# Mutations at the interface between a nanobody and a LysR family protein

The nanobody studied here covered a patch of helix, strand and loop on a LysR family transcriptional regulator substrate-binding protein from Cohnella sp., possibly a single domain of that protein. Aliphatic side chains lay in the middle of this surface, with polar and charged ones around them. All structures and effects on binding came from computational prediction, and none was measured.

Target sequence: MPLYTEEFAVAVSRSSEWSAHSHIYLKELKDLSLVLFPNNHHCRKLINSYCEDQGFDLKPVIETSAMISLKRLVKNNIGGTVLPRTVLQTWDDRYYHIVSLVEPTPERDIGIVYRSDKFLGQAGKRFISSVQERFK

Starting nanobody sequence: EVQLVESGGGLVQPGGSLRLSCAASGRTSSIYAMGWFRQAPGQEREFVALINWDSGSTDYSDSAKGRFTISRDNAKNTVYLQMNSLKPEDTGVYFCAAWVKGTKIFAYWGQGTQVTVSS

Modelled complex:
């Protein structure tokens, strides 16, 4: 049961040649130097699946699961990265630029996972409703 | 087609110092940046420091800042990591990395040098 849909975008250093672009096509990711989370990260798995559908695999120059390290590598123009726009919007725009990914735009649903075959009491229904209101 | 050779690792007591070296050879003219990463057993490789070859600017992880200094010798294609005030949590294999600019940035890695900080 999705609460909202979240699109992915590219973050690059302000000094990157890509920072002047209004958008990046998904297929162009193979032409970027990338710093990414490892393959076991759910954001990485989602991006991988979109790229596989376009007939290519991502080959990042560095993988790291540490967000702080990833941000420093992007800031120093070692490569761009691909993350949810809502995450990237928190990054300091003096150093980073967000570029839209298009054709297609990778997206994920954010939601609550529960069993549909399980009886939900009044408390369970109120909990789900309050979480949904928080993310409107 | 860049080869990296690290040296300078070893066993040191807490509070001690080590200086790591990484010499690059081969097609080094396109080196864009060099840096250091480390990996403790059972942990993922983490960023320590980098130096941009063109500008000379440096950056450090929070754990390295104030204790470690990255520097370079352009004539020797060598990067150094001076590590001071070493702590047991600095123990790990330290890898040198070089980023080489071509049609895109390619990364090369050294084999690593062991740093052990224990009494």
């Amino acid at each position: 049961m999705p609460l909202y849909t979240e699109e992915f975008a590219v973050a690059v250093s302000r000094s990157s040649e890509w920072s002047a672009h209004s958008h990046i096509y998904l297929k162009e990711l193979k032409d970027l130097s990338l710093v990414l989370f490892p393959n076991n990260h759910h954001c990485r798995k989602l991006i991988n699946s979109y790229c596989e559908d376009q007939g290519f695999d991502l080959k990042p120059v560095i993988e790291t699961s540490a967000m702080i390290s990833l941000k420093r590598l992007v800031k120093n123009n070692i490569g761009g990265t691909v993350l949810p726009r809502t995450v990237l919007q928190t990054w300091d725009d003096r150093y980073y630029h967000i570029v839209s990914l298009v054709e297609p735009t990778p997206e994920r649903d954010i939601g609550i996972v529960y069993r549909s075959d399980k009886f939900l009491g009044q408390a369970g229904k109120r909990f789900i409703s309050s979480v949904q209101e928080r993310f409107k | 087609e860049v080869q990296l050779v690290e040296s300078g690792g070893g066993l040191v007591q807490p509070g001690g110092s080590l200086r790591l070296s990484c010499a690059a050879s081969g097609r080094t003219s396109s080196i864009y940046a060099m840096g250091w990463f480390r990996q403790a057993p059972g942990q993922e490789r983490e960023f320590v420091a980098l130096i941009n070859w063109d500008s000379g600017s440096t950056d450090y992880s929070d754990s390295a800042k104030g204790r470690f200094t990255i520097s370079r010798d352009n004539a020797k294609n060598t990067v150094y990591l001076q590590m001071n005030s070493l702590k047991p949590e600095d123990t790990g294999v330290y890898f040198c990395a070089a980023w080489v600019k071509g049609t895109k940035i390619f990364a090369y890695w050294g084999q690593g040098t062991q740093v052990t900080v224990s009494s």

Numbering runs sequentially along each chain and follows no antibody scheme. The hydrophobic part of the target site included Val61, Ile62, Leu73 and Ile78, flanked by Lys30 to Ser33 and by Arg72, Lys75, Asn76 and Asn77. Each round mutated the baseline, the best nanobody so far, and was compared with it.

## 1. Position 99 in CDR3

The mutation p.Trp99Met ranked worse than the starting design. Tryptophan had rested against target Ile62 and Ile78, whereas the methionine variant could not be placed reliably. A flexible chain probably made a poor substitute for the broad indole ring, despite being hydrophobic.

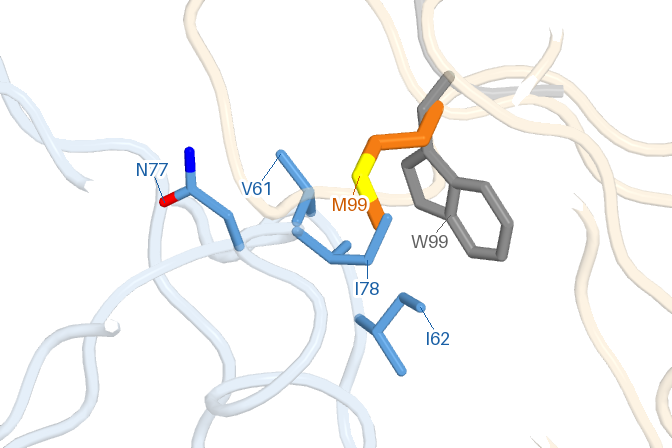
The p.Trp99Met variant is overlaid on the earlier pose near Ile62 and Ile78, with the old side chain gray, the new one orange and target residues blue. Only one of the repeated predictions is pictured each time, with dashes for its possible hydrogen bonds; some don't hold up in repeat predictions, and the text doesn't count them.

## 2. Positions 50 and 59 in CDR2

Predicted binding was weaker with p.Leu50Asp/p.Asp59Thr, and the baseline stood. Leucine had lain against target Asn76 and Ile78, while the original aspartate formed a salt bridge with Arg72 and a hydrogen bond to Asn76. No dependable pose emerged. Either burying a charge or removing the salt bridge could have been responsible.

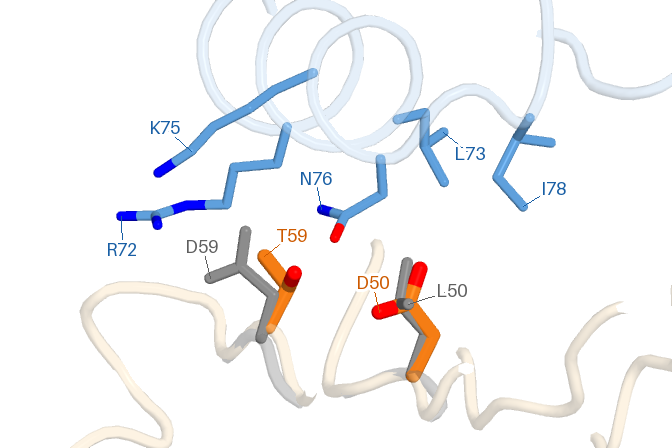
The p.Leu50Asp/p.Asp59Thr variant is superposed on the earlier pose beside target Arg72, Asn76 and Ile78.

## 3. Position 50 in CDR2

The mutation p.Leu50Ile was superior by the score and became the baseline. Isoleucine touched the same target residues, Asn76 and Ile78. Elsewhere, nanobody Asp59 gained a salt bridge with Lys75, although nanobody Lys65 came close to the similarly charged Arg72. Branching nearer the backbone may have let CDR2 settle more favorably.

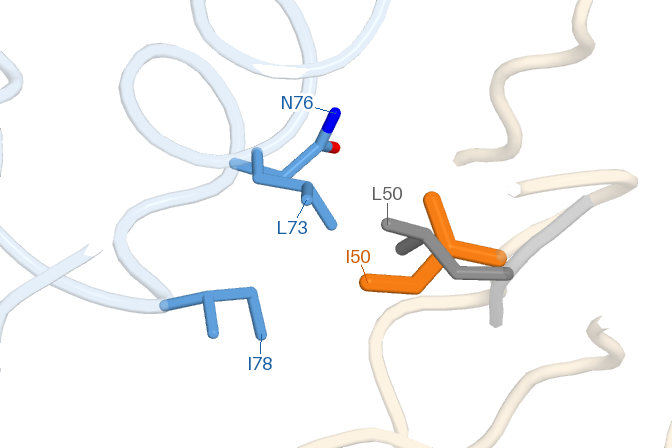
The p.Leu50Ile site is shown with target Leu73, Asn76 and Ile78.

## 4. Position 104 in CDR3

With p.Lys104Asp, the design ranked far worse. Lysine had donated a hydrogen bond to the backbone of target Lys30 and leaned on Asp31. The variant had no convincing pose, plausibly because aspartate lacked that reach and brought a negative charge toward Asp31.

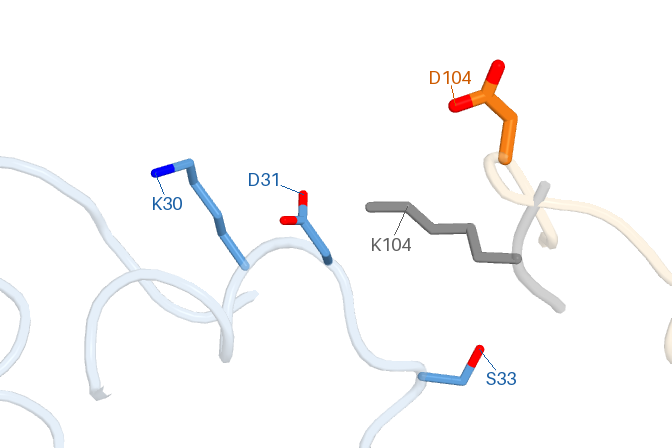
The p.Lys104Asp variant is laid over the earlier pose near target Lys30, Asp31 and Ser33.

## 5. Position 50 in CDR2

Introducing p.Ile50Glu made predicted binding much weaker. Isoleucine had fitted against target Asn76 and Ile78, but with glutamate the arrangement of the complex became uncertain. A carboxylate is costly to strip of water, and Ile78 could offer it no compensation. This suggested that aspartate here might alone have sufficed to spoil round 2.

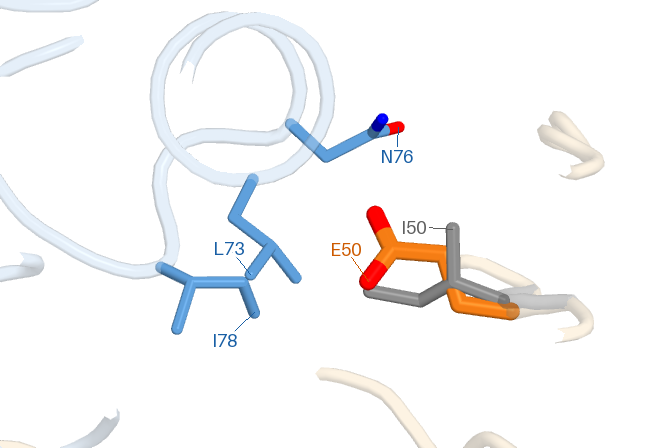
The p.Ile50Glu variant is set on the earlier pose beside target Leu73, Asn76 and Ile78.

## 6. Position 104 in CDR3

The p.Lys104Thr variant was markedly inferior by the score. No reliable pose replaced the one in which lysine met target Lys30 and Asp31. Since threonine is neutral, repulsion could not explain both this result and round 4. Short side chains seemed the likelier common cause.

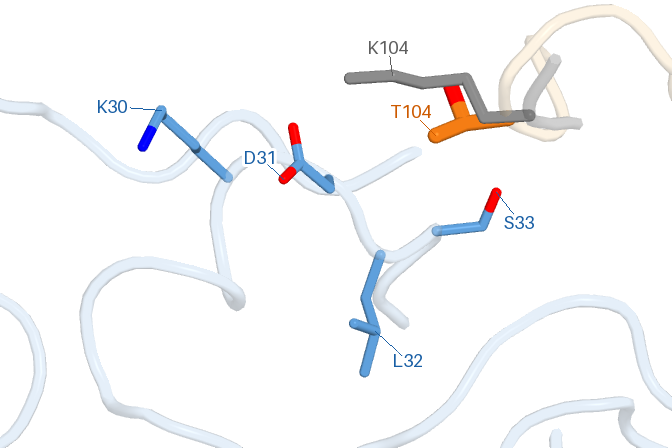
The p.Lys104Thr site appears with target Lys30 to Ser33.

## 7. Positions 104 and 106 in CDR3

The pair p.Lys104Leu/p.Phe106Met ranked far better, and both mutations were carried forward. Leucine gave up the hydrogen bond to target Lys30, kept contact with Asp31 and added Leu32. Framework Phe47 of the nanobody also gained packing against Ser69. Neither residue at position 106 touched the target consistently. Nonpolar contact at 104 was therefore the more obvious explanation, but an indirect contribution from methionine remained possible.

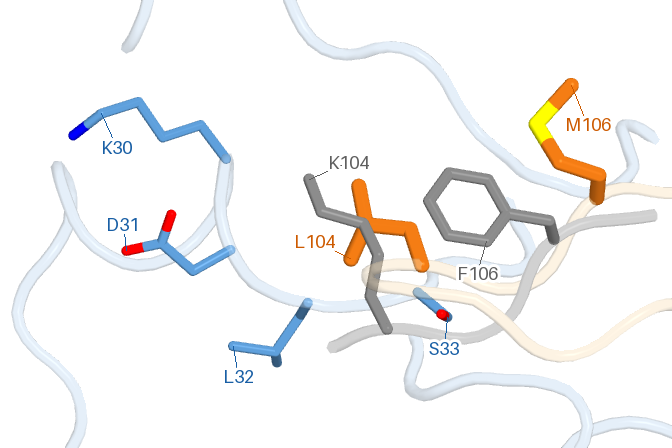
The p.Lys104Leu/p.Phe106Met mutations are shown with target Lys30 to Ser33.

## 8. Position 105 in CDR3

Predicted binding became much weaker with p.Ile105Ser. Isoleucine had made a backbone hydrogen bond to target Ser33 and packed against Ser33, Val61 and Ile78; serine merely grazed Ser33. Nanobody Tyr32 also lost its hydrogen bonds to Asn77, and Leu104 its contact with Leu32. The hydrophobic side chain apparently anchored the loop and supported neighboring interactions.

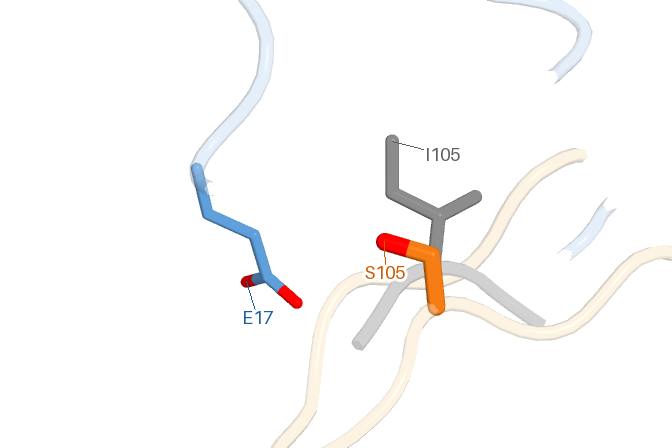
For p.Ile105Ser, the previous nanobody is overlaid on the new pose, with target Glu17 drawn.

## 9. Position 105 in CDR3

The mutation p.Ile105Leu ranked better and entered the baseline. Leucine preserved the backbone hydrogen bond to target Ser33 and the packing on Val61 and Ile78. Packing on Ser33 disappeared, as did a hydrogen bond from nanobody Tyr32 to the Asn77 backbone. These contacts did not explain the gain, which may have reflected a closer fit of shape.

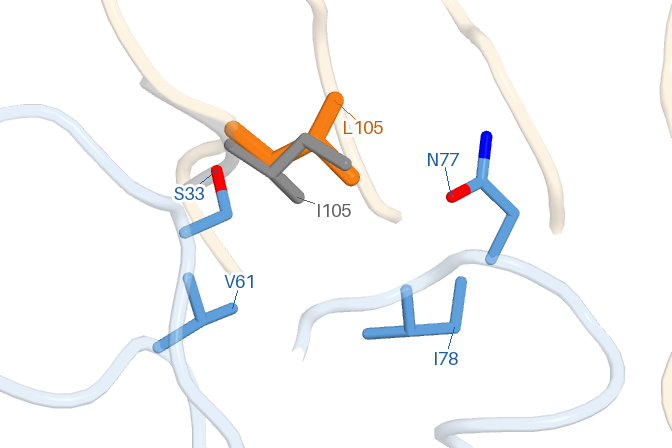
The p.Ile105Leu site is shown among target Ser33, Val61, Asn77 and Ile78.

## 10. Positions 104 and 105 in CDR3

The combination p.Leu104Gly/p.Leu105Ile proved far inferior by the score. Glycine lost the contacts with target Asp31 and Leu32 and only brushed Ser33. Isoleucine kept the backbone hydrogen bond and touched Ser33 and Val61, but not Ile78. Nanobody Tyr32 regained its bond to the Asn77 backbone, while Asp59 stopped packing on Asn76. Removing the side chain at 104 probably added to the cost of reversing round 9.

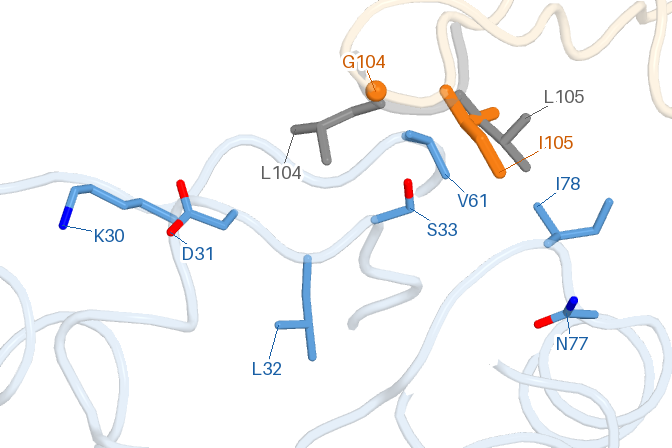
The p.Leu104Gly/p.Leu105Ile mutations appear with target Lys30 to Ser33, Val61 and Ile78.

## 11. Position 32 in CDR1 and position 105 in CDR3

The design carrying p.Tyr32Leu/p.Leu105Phe ranked far worse. Tyrosine had hydrogen-bonded to target Asn77 and lain against Asn77 and Ile78, while Leu105 engaged Ser33, Val61 and Ile78. The variant yielded no trustworthy pose. Loss of the tyrosine hydroxyl and crowding by phenylalanine were both plausible causes, and could not be separated.

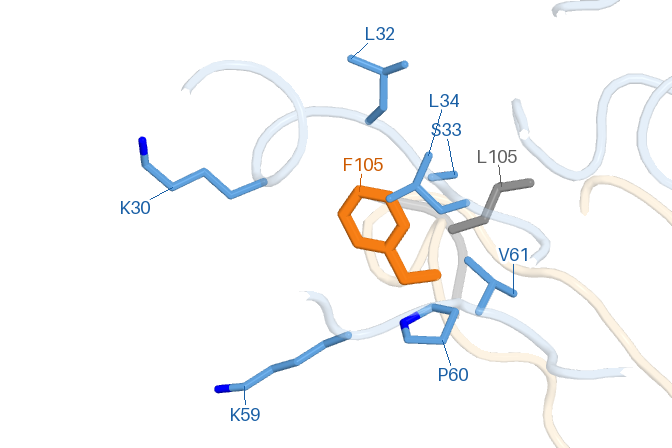
The p.Leu105Phe mutation is overlaid on the earlier pose near target Leu32, Ser33 and Val61.

## 12. Position 32 in CDR1 and position 99 in CDR3

For p.Tyr32Glu/p.Trp99Tyr, predicted binding was much weaker. In the baseline, both aromatic residues met target Ile78, with Tyr32 also bonding to Asn77 and Trp99 now touching Leu73. The variant could not be positioned with confidence. A new charge and a smaller ring may each have covered this largely hydrophobic area less well.

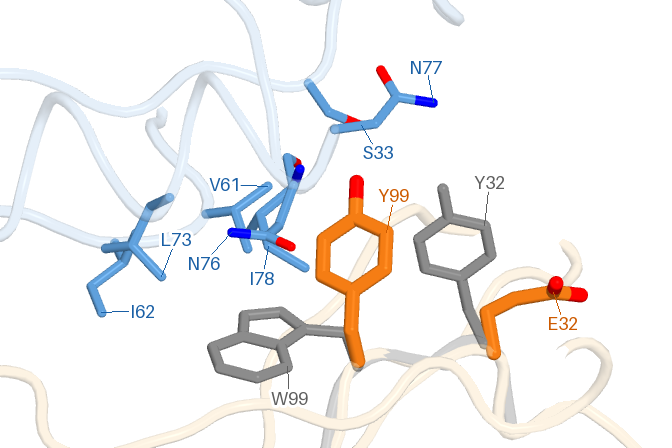
The p.Tyr32Glu/p.Trp99Tyr variant is superposed on the earlier pose around target Leu73, Asn77 and Ile78.

## 13. Positions 104 and 105 in CDR3

Restoring the original residues through p.Leu104Lys/p.Leu105Ile gave a design far inferior by the score. Lysine recovered its hydrogen bond to the target Lys30 backbone and still touched Asp31, but lost Leu32. Isoleucine retained the Ser33 bond and Ile78 contact without reaching Val61. Because nanobody Met106 was still present, it evidently could not sustain the gains without the leucines.

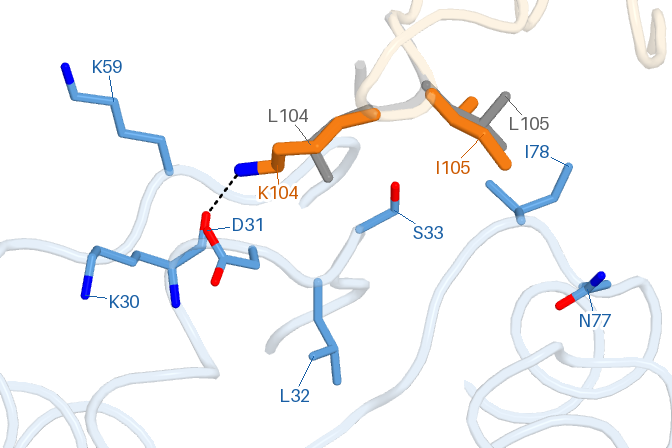
The p.Leu104Lys/p.Leu105Ile mutations are shown with target Lys30 to Ser33 and Ile78.

## 14. Position 99 in CDR3

On its own, p.Trp99Tyr ranked far worse. Tryptophan had spanned target Leu73 and Ile78, and tyrosine left the pose unresolved. This mutation could thus account for round 12 without the glutamate. Together with round 1, it implied that the size and shape of the indole mattered beyond hydrophobicity or aromaticity.

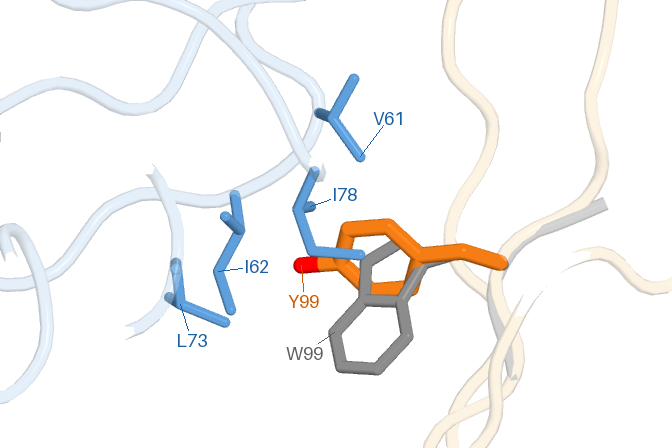
The p.Trp99Tyr variant is placed on the earlier pose beside target Ile62, Leu73 and Ile78.

## 15. Position 59 in CDR2

The mutation p.Asp59Trp greatly weakened predicted binding. Aspartate had formed salt bridges with target Arg72 and Lys75 and both hydrogen-bonded to and packed on Asn76. Tryptophan lay against Arg72, Leu73 and Asn76 in a different pose. Added nonpolar surface apparently could not replace charge pairing at this basic edge.

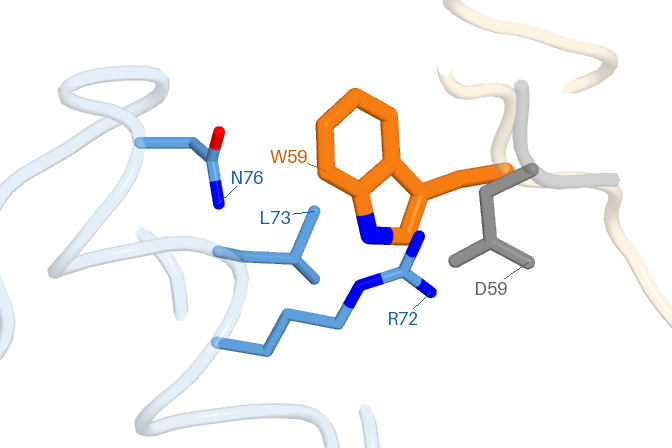
For p.Asp59Trp, the previous nanobody is laid onto the new pose near target Arg72, Leu73 and Asn76.

## What the predictions favored

The best design was the baseline from round 9, carrying p.Leu50Ile/p.Lys104Leu/p.Ile105Leu/p.Phe106Met. It ranked far better than the starting nanobody, and its interface was predicted with confidence.

Final nanobody sequence: EVQLVESGGGLVQPGGSLRLSCAASGRTSSIYAMGWFRQAPGQEREFVAIINWDSGSTDYSDSAKGRFTISRDNAKNTVYLQMNSLKPEDTGVYFCAAWVKGTLLMAYWGQGTQVTVSS

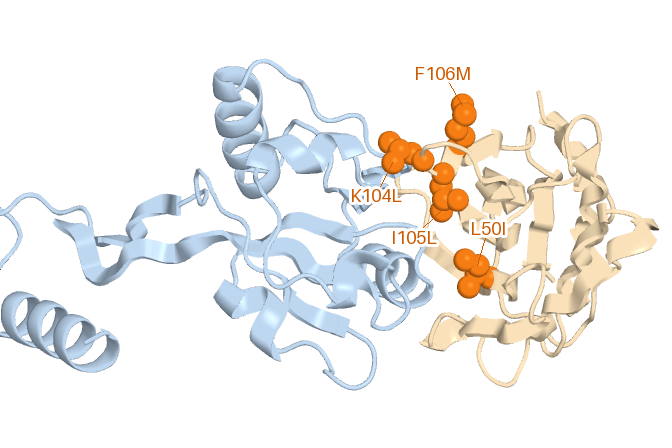
The final complex is shown with the target pale blue, the nanobody pale orange and side chains that differ from the start as orange spheres.

The predictions favored close hydrophobic coverage of target Ile78 and its neighbors, through tryptophan at nanobody position 99, isoleucine at 50 and leucine at 105, whose backbone also bonded to Ser33. Leucine was preferred at 104, against Asp31 and Leu32. Tyr32 linked Asn77 and Ile78, although it was never mutated alone. Framework Phe37, Phe47 and Trp109 extended the packing to Ile62, Ser69, Arg72 and Leu73, but went untested.

At the basic edge, the predictions favored aspartate at nanobody position 59, paired with target Arg72 and Lys75, while nanobody Asp62 also engaged Arg72. They argued against acidic residues at 50, short or absent side chains at 104, serine at 105, smaller substitutes for Trp99, and a bulky aromatic in place of Asp59.